Student: The target is a nitroreductase domain-containing protein from the Bacteroidota/Chlorobiota group: MKKTAPTQFNIHTHARERWSPRAFSPKPVEKEKLQSLFEAARWAASAFNEQPWRFIIGIKNDPSYNKILETLVEWNQRWAGQAPVLIINVAKRTFSHNGTKNGTFKYDLGQSVANLALEAVNQGLYSHQMSGFDPEKARELFTIPEDFQAISVMAVGYYGNPDDLPADMAETEAKPRIRKAFNELIFTETFAKTTTLF

The starting antibody Fv, numbered sequentially along each chain, is: VH: EVQLVESGGGLVQPGGSLRLSCAASEFTLSDYLMSWVRQAPGKGLEWVSVILLDGNTEYADSVKGRFTISRDNSKNTLYLQMNSLRAEDTGVYYCARLLVGAFAYWGQGTLVTVSS VL: DIQMTQSPSSLSASVGDRVTITCQASQDIDDWLNWYQQKPGKAPKLLIFDATTRRTGVPSRFSASGSGTDFTFTISSLQPEDIATYYCHQDYNIPYTFGQGTRLEIK

The predicted pose of the binder on its target:
């Protein structure tokens, strides 16, 4: 199912088509497509070119997949196990060049994951990011060093059948996409001051 | 096991000088931020100095210009050169290894007493 | 300089009590706040870094929360071995600064 964004202005097709489904097909993701996703992620911008992003991938039927699934809160476990790929998005907390804390490490990870998500749409795939997981359990299961932080878990795959979801999630899947108005998001001069651009 | 062993403390007159050493074992000192933290008798903790991975250094205002942090990577040892010592510099001096900005490993400290 | 103010300066509590210590920064320091335990005659020990992250091996009864200017450290069920002085520490800006400490005693 495509859920095209109801945009007021023209944007790139992949940005318009990207959304976060829960209904994933069990169809495996081809190796070549996974390579392109991580290539897109690898080329994100970062402060001092630190590239703080790290990705722990689990492909269904691999032991890593089951470990990632175990980190999810119960609500996310109800659907994420349908996806053929699960990823823990991890970020390095400090700069390698001087060892000081990197104040933008989560921001830079977010840019990398956003690139991955857009490339997923280009490849005919979808992704869904989750904050509902146990980072301390992820650290234990994957031996993540303390200089790194697990930030989110992401499901990746082809769109599936929403009838396979629990009924409450299937209902949410069908809801229209909405966004705040431009005057709530874009300002000039001082915070919250409306711009005439819209 | 990470170990940090401070030495070189002692009794010194005001205006005098002293060099503290911190011998590190079970890790390469130059791979981590290293710091000195002090504690006056019966008082709280005070950060003194840090040396960054790139060799840049920073100091608390109370010691700036008088104290110099340095390292000798061939000896895996951190130093604090203390000049123009004052009575208020009296305290236990700890060597610390940083983890994500926090002082994750500490030595047992060496006592510096500045008194006439 | 960023001033760190701890409350209370000292406190007495019984074994099994919930203990709460607060730390207030004089400016927004995001989550760049750390907590230490110092037992008498010993070097400090890092318990929690980046406001909420428990060090590996630190018992789960120790926890912390907060961001910005207001931070809280909690011992959910006080144990006899928790007698110590507790310090908060900001690593947001140089000079790095500590709170004045909170001395915890068992009744």
């Amino acid at each position: 199912m495509k859920k095209t964004a109801p945009t007021q202005f023209n944007i790139h097709t992949h940005a318009r088509e990207r959304w976060s489904p829960r209904a994933f097909s069990p169809k495996p993701v081809e190796k070549e497509k996974l390579q392109s996703l991580f290539e897109a992620a690898r080329w994100a911008a970062s402060a001092f070119n630190e590239q703080p992003w790290r990705f722990i991938i689990g492909i269904k039927n691999d032991p890593s997949y089951n470990k990632i699934l175990e980190t999810l809160v119960e609500w996310n476990q109800r659907w994420a196990g349908q996806a053929p790929v699960l990823i823990i998005n991890v970020a390095k907390r400090t700069f390698s060049h001087n060892g000081t804390k990197n104040g933008t490490f989560k921001y830079d990870l977010g840019q990398s994951v956003a690139n991955l998500a857009l490339e997923a749409v280009n490849q005919g795939l979808y992704s869904h990011q989750m904050s509902g997981f146990d980072p301390e359990k992820a650290r234990e299961l994957f031996t993540i060093p303390e200089d790194f932080q697990a930030i989110s878990v992401m499901a990746v795959g082809y769109y599936g059948n929403p009838d396979d979801l629990p009924a409450d999630m299937a209902e949410t899947e069908a809801k229209p996409r909405i966004r705040k108005a431009f005057n709530e998001l874009i300002f000039t001069e001082t915070f919250a001051k409306t711009t005439t651009l819209f | 096991e990470v170990q940090l062993v401070e030495s070189g403390g002692g009794l010194v007159q005001p205006g005098g000088s002293l060099r503290l050493s911190c011998a590190a074992s079970e890790f390469t000192l130059s791979d981590y931020l290293m710091s000195w933290v002090r504690q006056a008798p019966g008082k709280g903790l005070e950060w003194v100095s840090v040396i960054l991975l790139d060799g840049n250094t920073e100091y608390a205002d109370s010691v700036k210009g008088r104290f110099t942090i340095s390292r000798d990577n061939s000896k895996n040892t951190l130093y604090l050169q203390m000049n123009s010592l004052r009575a208020e510099d009296t305290g236990v001096y700890y060597c610390a290894r940083l983890l994500v900005g926090a002082f994750a490993y500490w030595g047992q400290g060496t006592l510096v007493t500045v008194s006439s | 300089d960023i001033q760190m103010t701890q409350s209370p300066s000292s406190l007495s509590a019984s074994v099994g009590d919930r203990v709460t210590i607060t730390c207030q920064a004089s400016q927004d320091i995001d989550d760049w706040l750390n907590w230490y335990q110092q037992k008498p005659g010993k070097a400090p020990k890092l318990l929690i870094f980046d406001a909420t992250t428990r060090r590996t091996g630190v018992p789960s009864r120790f926890s912390a929360s907060g961001s910005g200017t207001d931070f809280t450290f909690t011992i959910s069920s006080l144990q006899p071995e928790d007698i110590a002085t507790y310090y908060c520490h900001q690593d947001y800006n140089i000079p790095y600064t500590f709170g004045q400490g909170t001395r915890l005693e068992i009744k």

Tutor: All structures and outcomes here are computed predictions, untested by experiment.

Student: Which way does VH p.Leu52His/p.Leu53Asn/p.Gly101Glu shift affinity?

Tutor: Sharply downward, by prediction. In the starting design, our template, CDR-H2 Leu52 rests on target Thr100, while Leu53 lies against target Asn98 and Gly99, with a backbone hydrogen bond to Asn98. CDR-H3 Gly101 only grazes target Lys101. The variant has no reliable pose, so the responsible mutation is unknown.

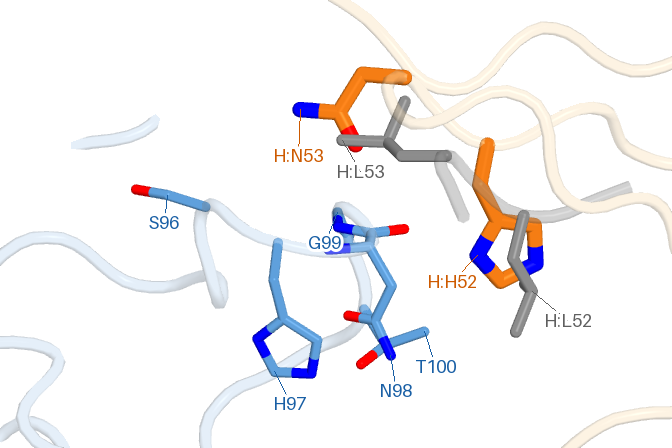
VH p.Leu52His/p.Leu53Asn beside target Ser96 to Thr100, with old side chains gray, new ones orange and target residues blue. These views use one predicted model apiece and draw its polar contacts as dashes; the text goes by what most predictions agree on, which may be fewer bonds.

Student: Does VH p.Leu53Ile strengthen or weaken the complex?

Tutor: Neither, in the prediction, so the template stays. Isoleucine keeps leucine's packing and backbone bond, as seems reasonable for an equally sized hydrophobic residue. Elsewhere, VL Trp32 loses contact with target Gly103.

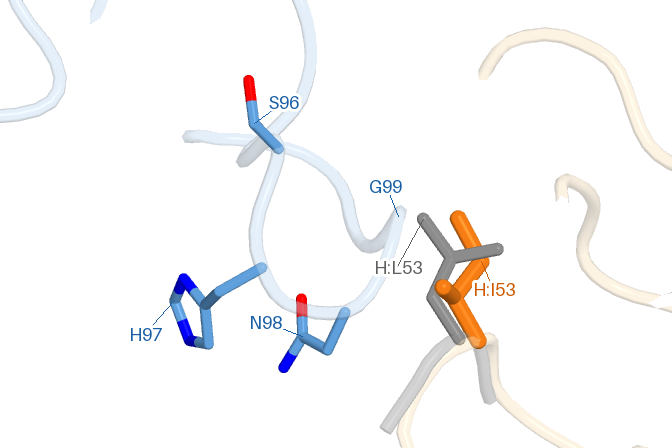
VH p.Leu53Ile beside target Ser96 to Gly99.

Student: Does VH p.Leu33Gln/VL p.Asp31Tyr/VL p.Phe49Ile outperform the template?

Tutor: No, it is predicted to bind far worse. In the template, CDR-H1 Leu33 covers target Gly99 and Thr100, CDR-L1 Asp31 brushes target Lys106, and framework Phe49 leans on target Arg93 and Glu146. Losing nonpolar packing might hurt, but the variant's placement is too uncertain to tell.

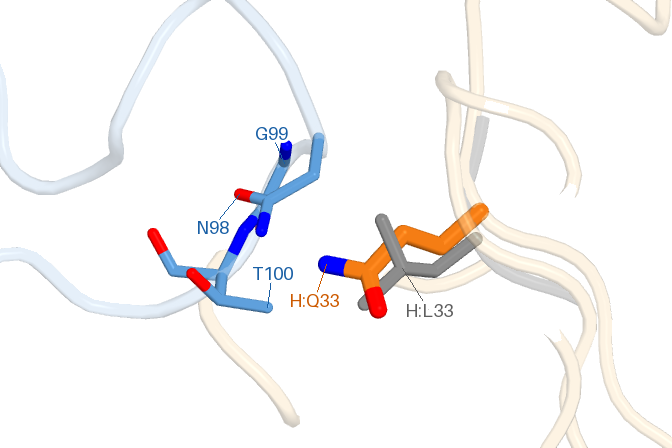
VH p.Leu33Gln beside target Asn98, Gly99 and Thr100.

Student: What happens to binding with VH p.Leu33Val/VH p.Leu53Gly/VL p.Phe49Glu?

Tutor: Predicted binding deteriorates greatly, and no dependable pose emerges. Valine shortens the side chain over target Gly99, glycine removes the one against target Asn98, and glutamate puts negative charge where a ring met target Glu146. Their effects cannot be separated here.

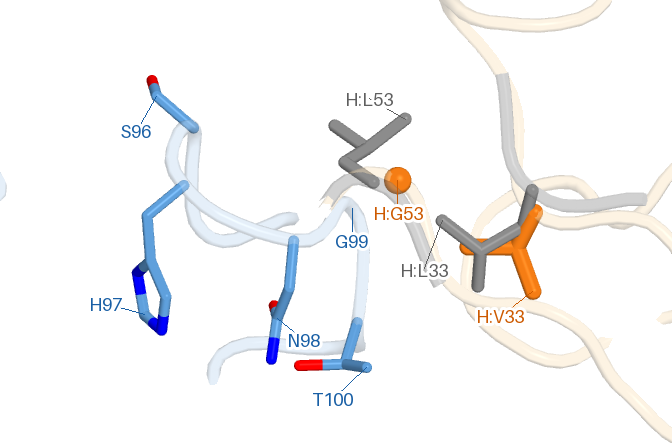
VH p.Leu33Val/p.Leu53Gly beside target Ser96 to Thr100.

Student: Gain, loss or no change from VH p.Val100Gln?

Tutor: A large predicted loss. CDR-H3 Val100 nestles among target Arg93, Thr94, Lys101 and Asp147. Glutamine hydrogen-bonds to Arg93 but no longer packs against Lys101 or Asp147. VL Asp31 and Trp32 pick up contacts with Arg93, while the salt bridges from VL Asp50 to target Lys101 and VL Arg54 to target Glu136 disappear. The longer polar side chain seems to unsettle the surrounding interface.

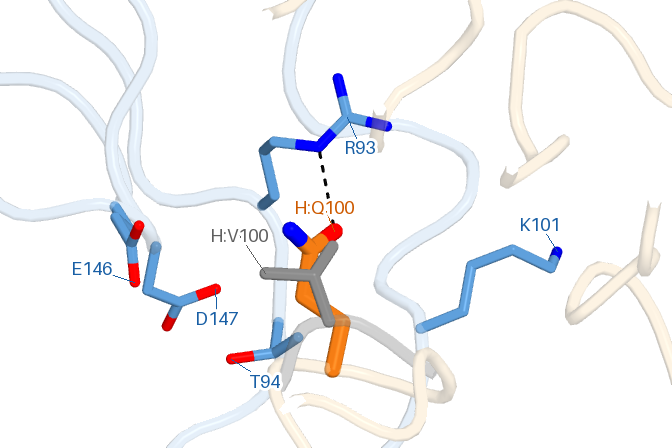
VH p.Val100Gln among target Arg93, Thr94, Lys101, Glu146 and Asp147.

Student: Where does affinity go with VH p.Val100Ile/VL p.Asp31Val/VL p.Thr53Asn?

Tutor: Steeply down, the model predicts. VL Asp31 and CDR-L2 Thr53 have only glancing contacts, with target Lys106 and Arg93 respectively, whereas VH Val100 is well surrounded. Isoleucine might crowd that spot, but without a trustworthy pose this is a guess.

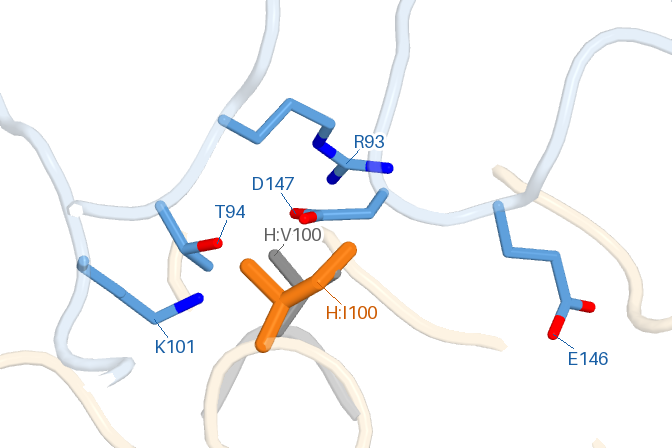
VH p.Val100Ile among target Arg93, Thr94, Lys101, Glu146 and Asp147.

Student: Is the complex stronger or weaker with VH p.Leu53Ile/VL p.Trp32Asp/VL p.Thr53Phe?

Tutor: Stronger by prediction, and this becomes the template. CDR-L1 Trp32 lay against target Lys101 and Gly103; aspartate stays against Lys101 and adds a salt bridge, although VL Asp91 stops packing on that lysine. VL Phe53 reaches target Arg93 and Gln149, where threonine hardly touched. VH Ile53 keeps its contacts and was neutral alone, so the gain probably comes from one or both VL mutations.

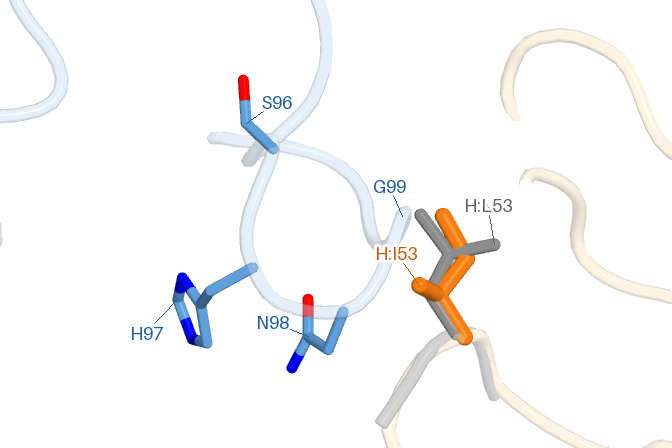
VH p.Leu53Ile beside target Ser96 to Gly99.

Student: Does VH p.Asp54Met beat this template?

Tutor: No, its predicted binding is worse. CDR-H2 Asp54 sits against target Asn98, while methionine merely skims target His97. VH Leu52 also loses target Thr100, and VH Ile53 loses its backbone bond to Asn98. The short aspartate may help CDR-H2 lie in register with the target loop.

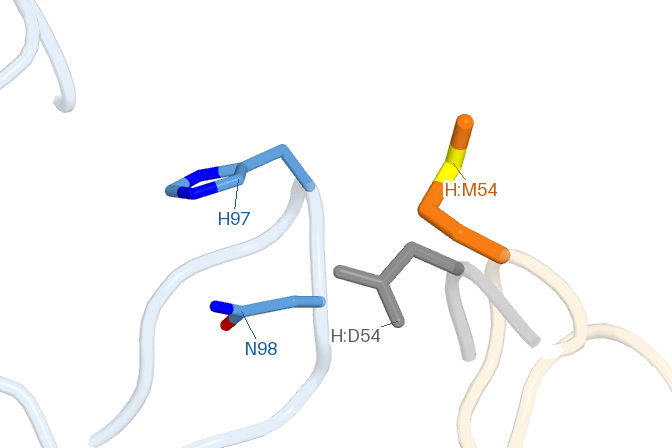
VH p.Asp54Met beside target His97 and Asn98.

Student: How does binding respond to VL p.Arg55Asn?

Tutor: It is expected to deteriorate. CDR-L2 Arg55 lies along target Glu146 and forms a salt bridge with it. Asparagine, shorter and uncharged, scarcely reaches the glutamate, which suggests that reach and positive charge matter here.

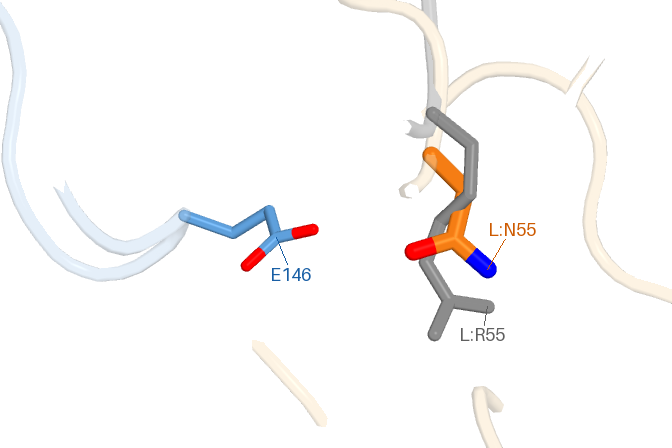
VL p.Arg55Asn beside target Glu146.

Student: Is VH p.Leu33Val a gain, a loss or no change?

Tutor: A predicted gain, and it becomes the template. Valine contacts target Gly99 just as leucine does, and VH Leu52 gains packing against target Asn98. Perhaps the smaller side chain lets the neighbouring loop settle closer. This mutation also appeared in a much poorer variant, so a combination can hide a useful change.

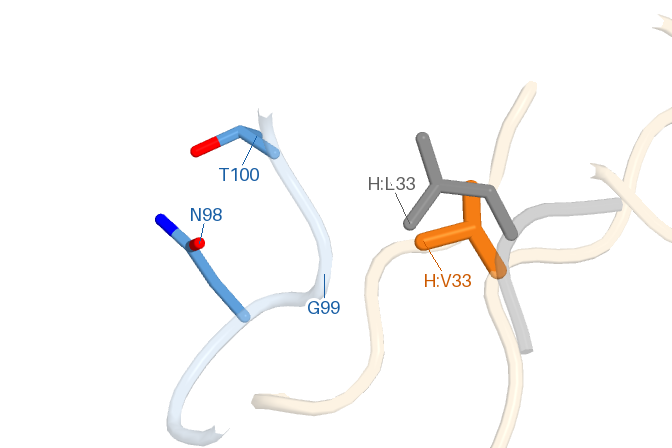
VH p.Leu33Val beside target Asn98, Gly99 and Thr100.

Student: In which direction does VH p.Val100Asn/VL p.Asp32Gln/VL p.Arg54His move affinity?

Tutor: Downward, as modelled. VH Asn100 keeps valine's packing and adds hydrogen bonding to target Lys101. However, VL Gln32 gives up the salt bridge to Lys101, and VL His54 loses the one to target Glu136 while keeping a backbone bond to target Arg139. VL Phe49 shifts from target Glu146 to Arg93. The lost charge pairs plausibly outweigh the new hydrogen bonding.

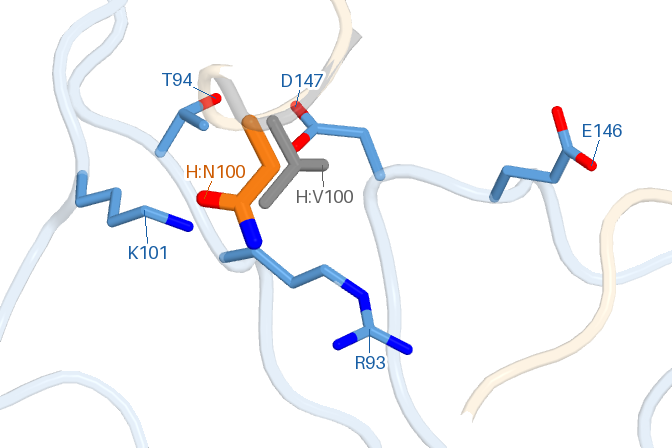
VH p.Val100Asn among target Arg93, Thr94, Lys101, Glu146 and Asp147.

Student: Does VH p.Val33Leu/p.Asp54Asn/p.Leu99Gly tighten or loosen the complex?

Tutor: It is predicted to loosen it greatly. Leu33 still touches target Gly99 but undoes the earlier gain. Asn54 stays against target Asn98 yet lacks aspartate's backbone bond to target His97. In CDR-H3, glycine abandons Leu99's packing on target Glu146 and Asp147, and VL Thr56 loses a hydrogen bond to Glu146. Both ends of the interface suffer, so the cost may be shared.

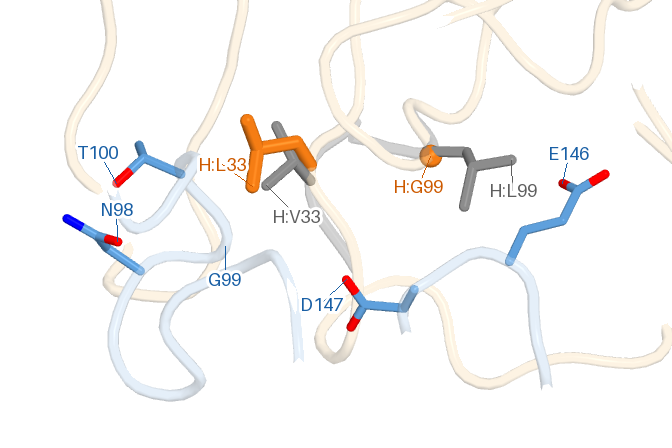
VH p.Val33Leu/p.Leu99Gly with target Asn98 to Thr100, Glu146 and Asp147.

Student: Is VH p.Gly101Ser/VL p.Asp32Ser/VL p.Phe49Trp better than the template?

Tutor: No, it falls far short in predicted binding. VH Ser101, like glycine, only grazes target Lys101, and VL Ser32 trades the salt bridge to that lysine for a hydrogen bond. VL Trp49 adds target Arg93 to its contact with Glu146, but VL Arg54 lets go of target Glu136 and Arg139, and VL Thr56 loses a hydrogen bond to Glu146. The bigger ring may displace CDR-L2, though it is not tested alone.

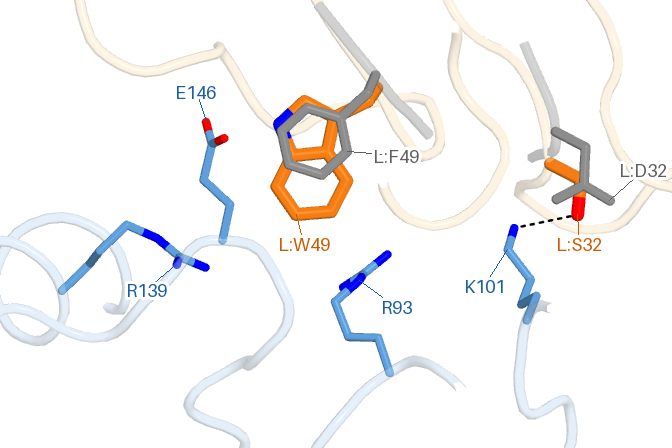
VL p.Asp32Ser/p.Phe49Trp with target Arg93, Lys101, Arg139 and Glu146.

Student: What becomes of binding with VH p.Asp54Ala/VH p.Leu99Met/VL p.Asp91Gln?

Tutor: It is predicted to worsen greatly. In the template, VH Asp54 meets target His97 and Asn98, VH Leu99 meets target Glu146 and Asp147, and CDR-L3 Asp91 forms a salt bridge with target Lys101. Glutamine cannot supply that charge, but no credible pose shows which change matters most.

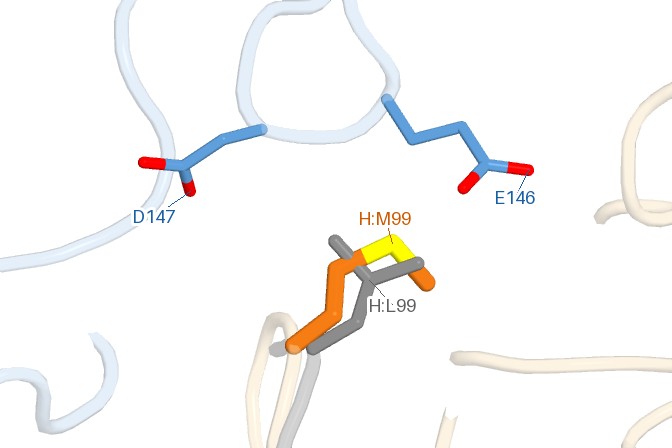
VH p.Leu99Met beside target Glu146 and Asp147.

Student: Gain, loss or neither from VH p.Ile53Thr/VH p.Leu99Phe/VL p.Asp50Leu?

Tutor: A heavy predicted loss. Threonine offers less nonpolar surface where VH Ile53 covers target His97 to Gly99, and phenylalanine adds bulk by target Glu146 and Asp147. Leucine cannot reproduce the salt bridges from CDR-L2 Asp50 to target Arg93 and Lys101. Any of these could contribute, as the variant's pose is unresolved.

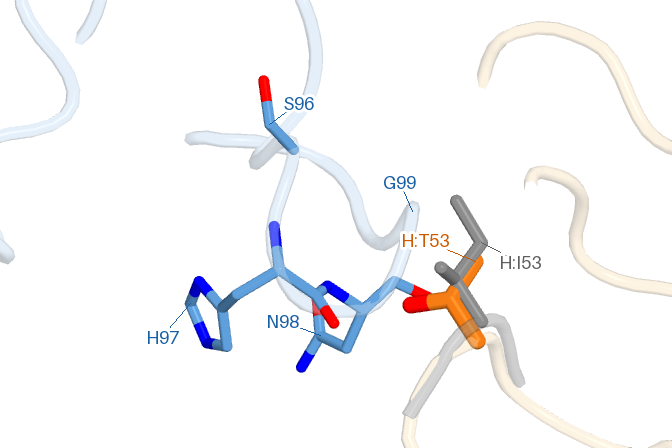
VH p.Ile53Thr, laid onto the template's pose, beside target Ser96 to Gly99.

Student: Does affinity rise or fall with VL p.Asp32Lys?

Tutor: It is predicted to fall. Lysine still packs against target Lys101, but the salt bridge gives way to neighbouring positive charges. VL Phe49 gains contact with target Arg93, apparently without compensating. This single mutation supports a preference for negative charge at VL position 32.

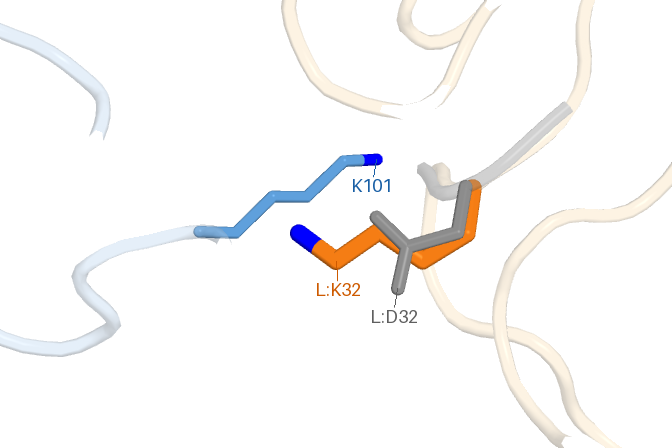
VL p.Asp32Lys beside target Lys101.

Student: Does VH p.Leu29Val strengthen or weaken the complex?

Tutor: Neither; predicted binding is about level, and the template stays. Leucine and valine at this CDR-H1 position both lack steady contact with the target, which probably explains the indifference.

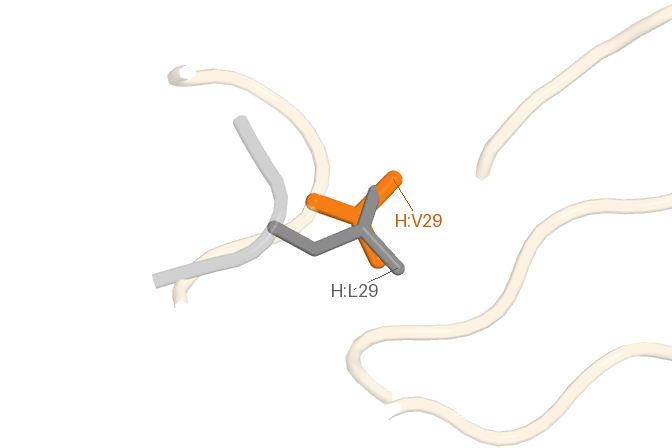
VH p.Leu29Val, with no target residue close enough to draw.

Student: Which design is best overall?

Tutor: The one carrying VH p.Leu33Val/VH p.Leu53Ile/VL p.Trp32Asp/VL p.Thr53Phe. It is predicted to bind better than the start, with moderate confidence in its interface. Its sequence is: VH: EVQLVESGGGLVQPGGSLRLSCAASEFTLSDYVMSWVRQAPGKGLEWVSVILIDGNTEYADSVKGRFTISRDNSKNTLYLQMNSLRAEDTGVYYCARLLVGAFAYWGQGTLVTVSS VL: DIQMTQSPSSLSASVGDRVTITCQASQDIDDDLNWYQQKPGKAPKLLIFDATFRRTGVPSRFSASGSGTDFTFTISSLQPEDIATYYCHQDYNIPYTFGQGTRLEIK

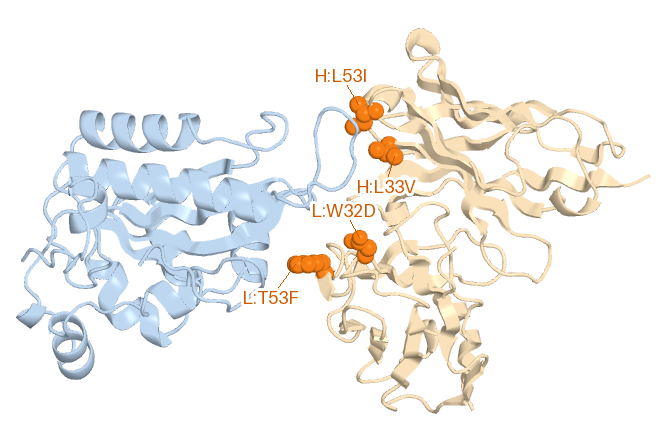
The final complex, with the target pale blue, the binder pale orange and side chains that differ from the start as orange spheres.

Student: What does this target want from a binder?

Tutor: The predictions favor matched charges around a mostly loop-built site. Acidic VL Asp32, Asp50 and Asp91 surround target Lys101, with Asp50 also serving target Arg93. Basic VL Arg54 and Arg55 meet target Glu136 and Glu146. VL Thr56 hydrogen-bonds to Glu146, while VL Phe49 and Phe53 lay rings against Glu146 and Gln149.

Along target His97 to Thr100, they favor valine at VH 33, leucine or isoleucine at VH 53 and aspartate at VH 54, with Leu52 retained. In CDR-H3, nonpolar Leu99 covers target Glu146 and Asp147, and compact Val100 fits among target Arg93, Thr94 and Lys101.

Single mutations argue against glutamine at VH 100, methionine at VH 54, lysine at VL 32 and asparagine at VL 55; the other warnings rest on combinations and are less certain. Avoid trading established charge pairs for new hydrogen bonds, since every variant that does so is predicted to bind worse.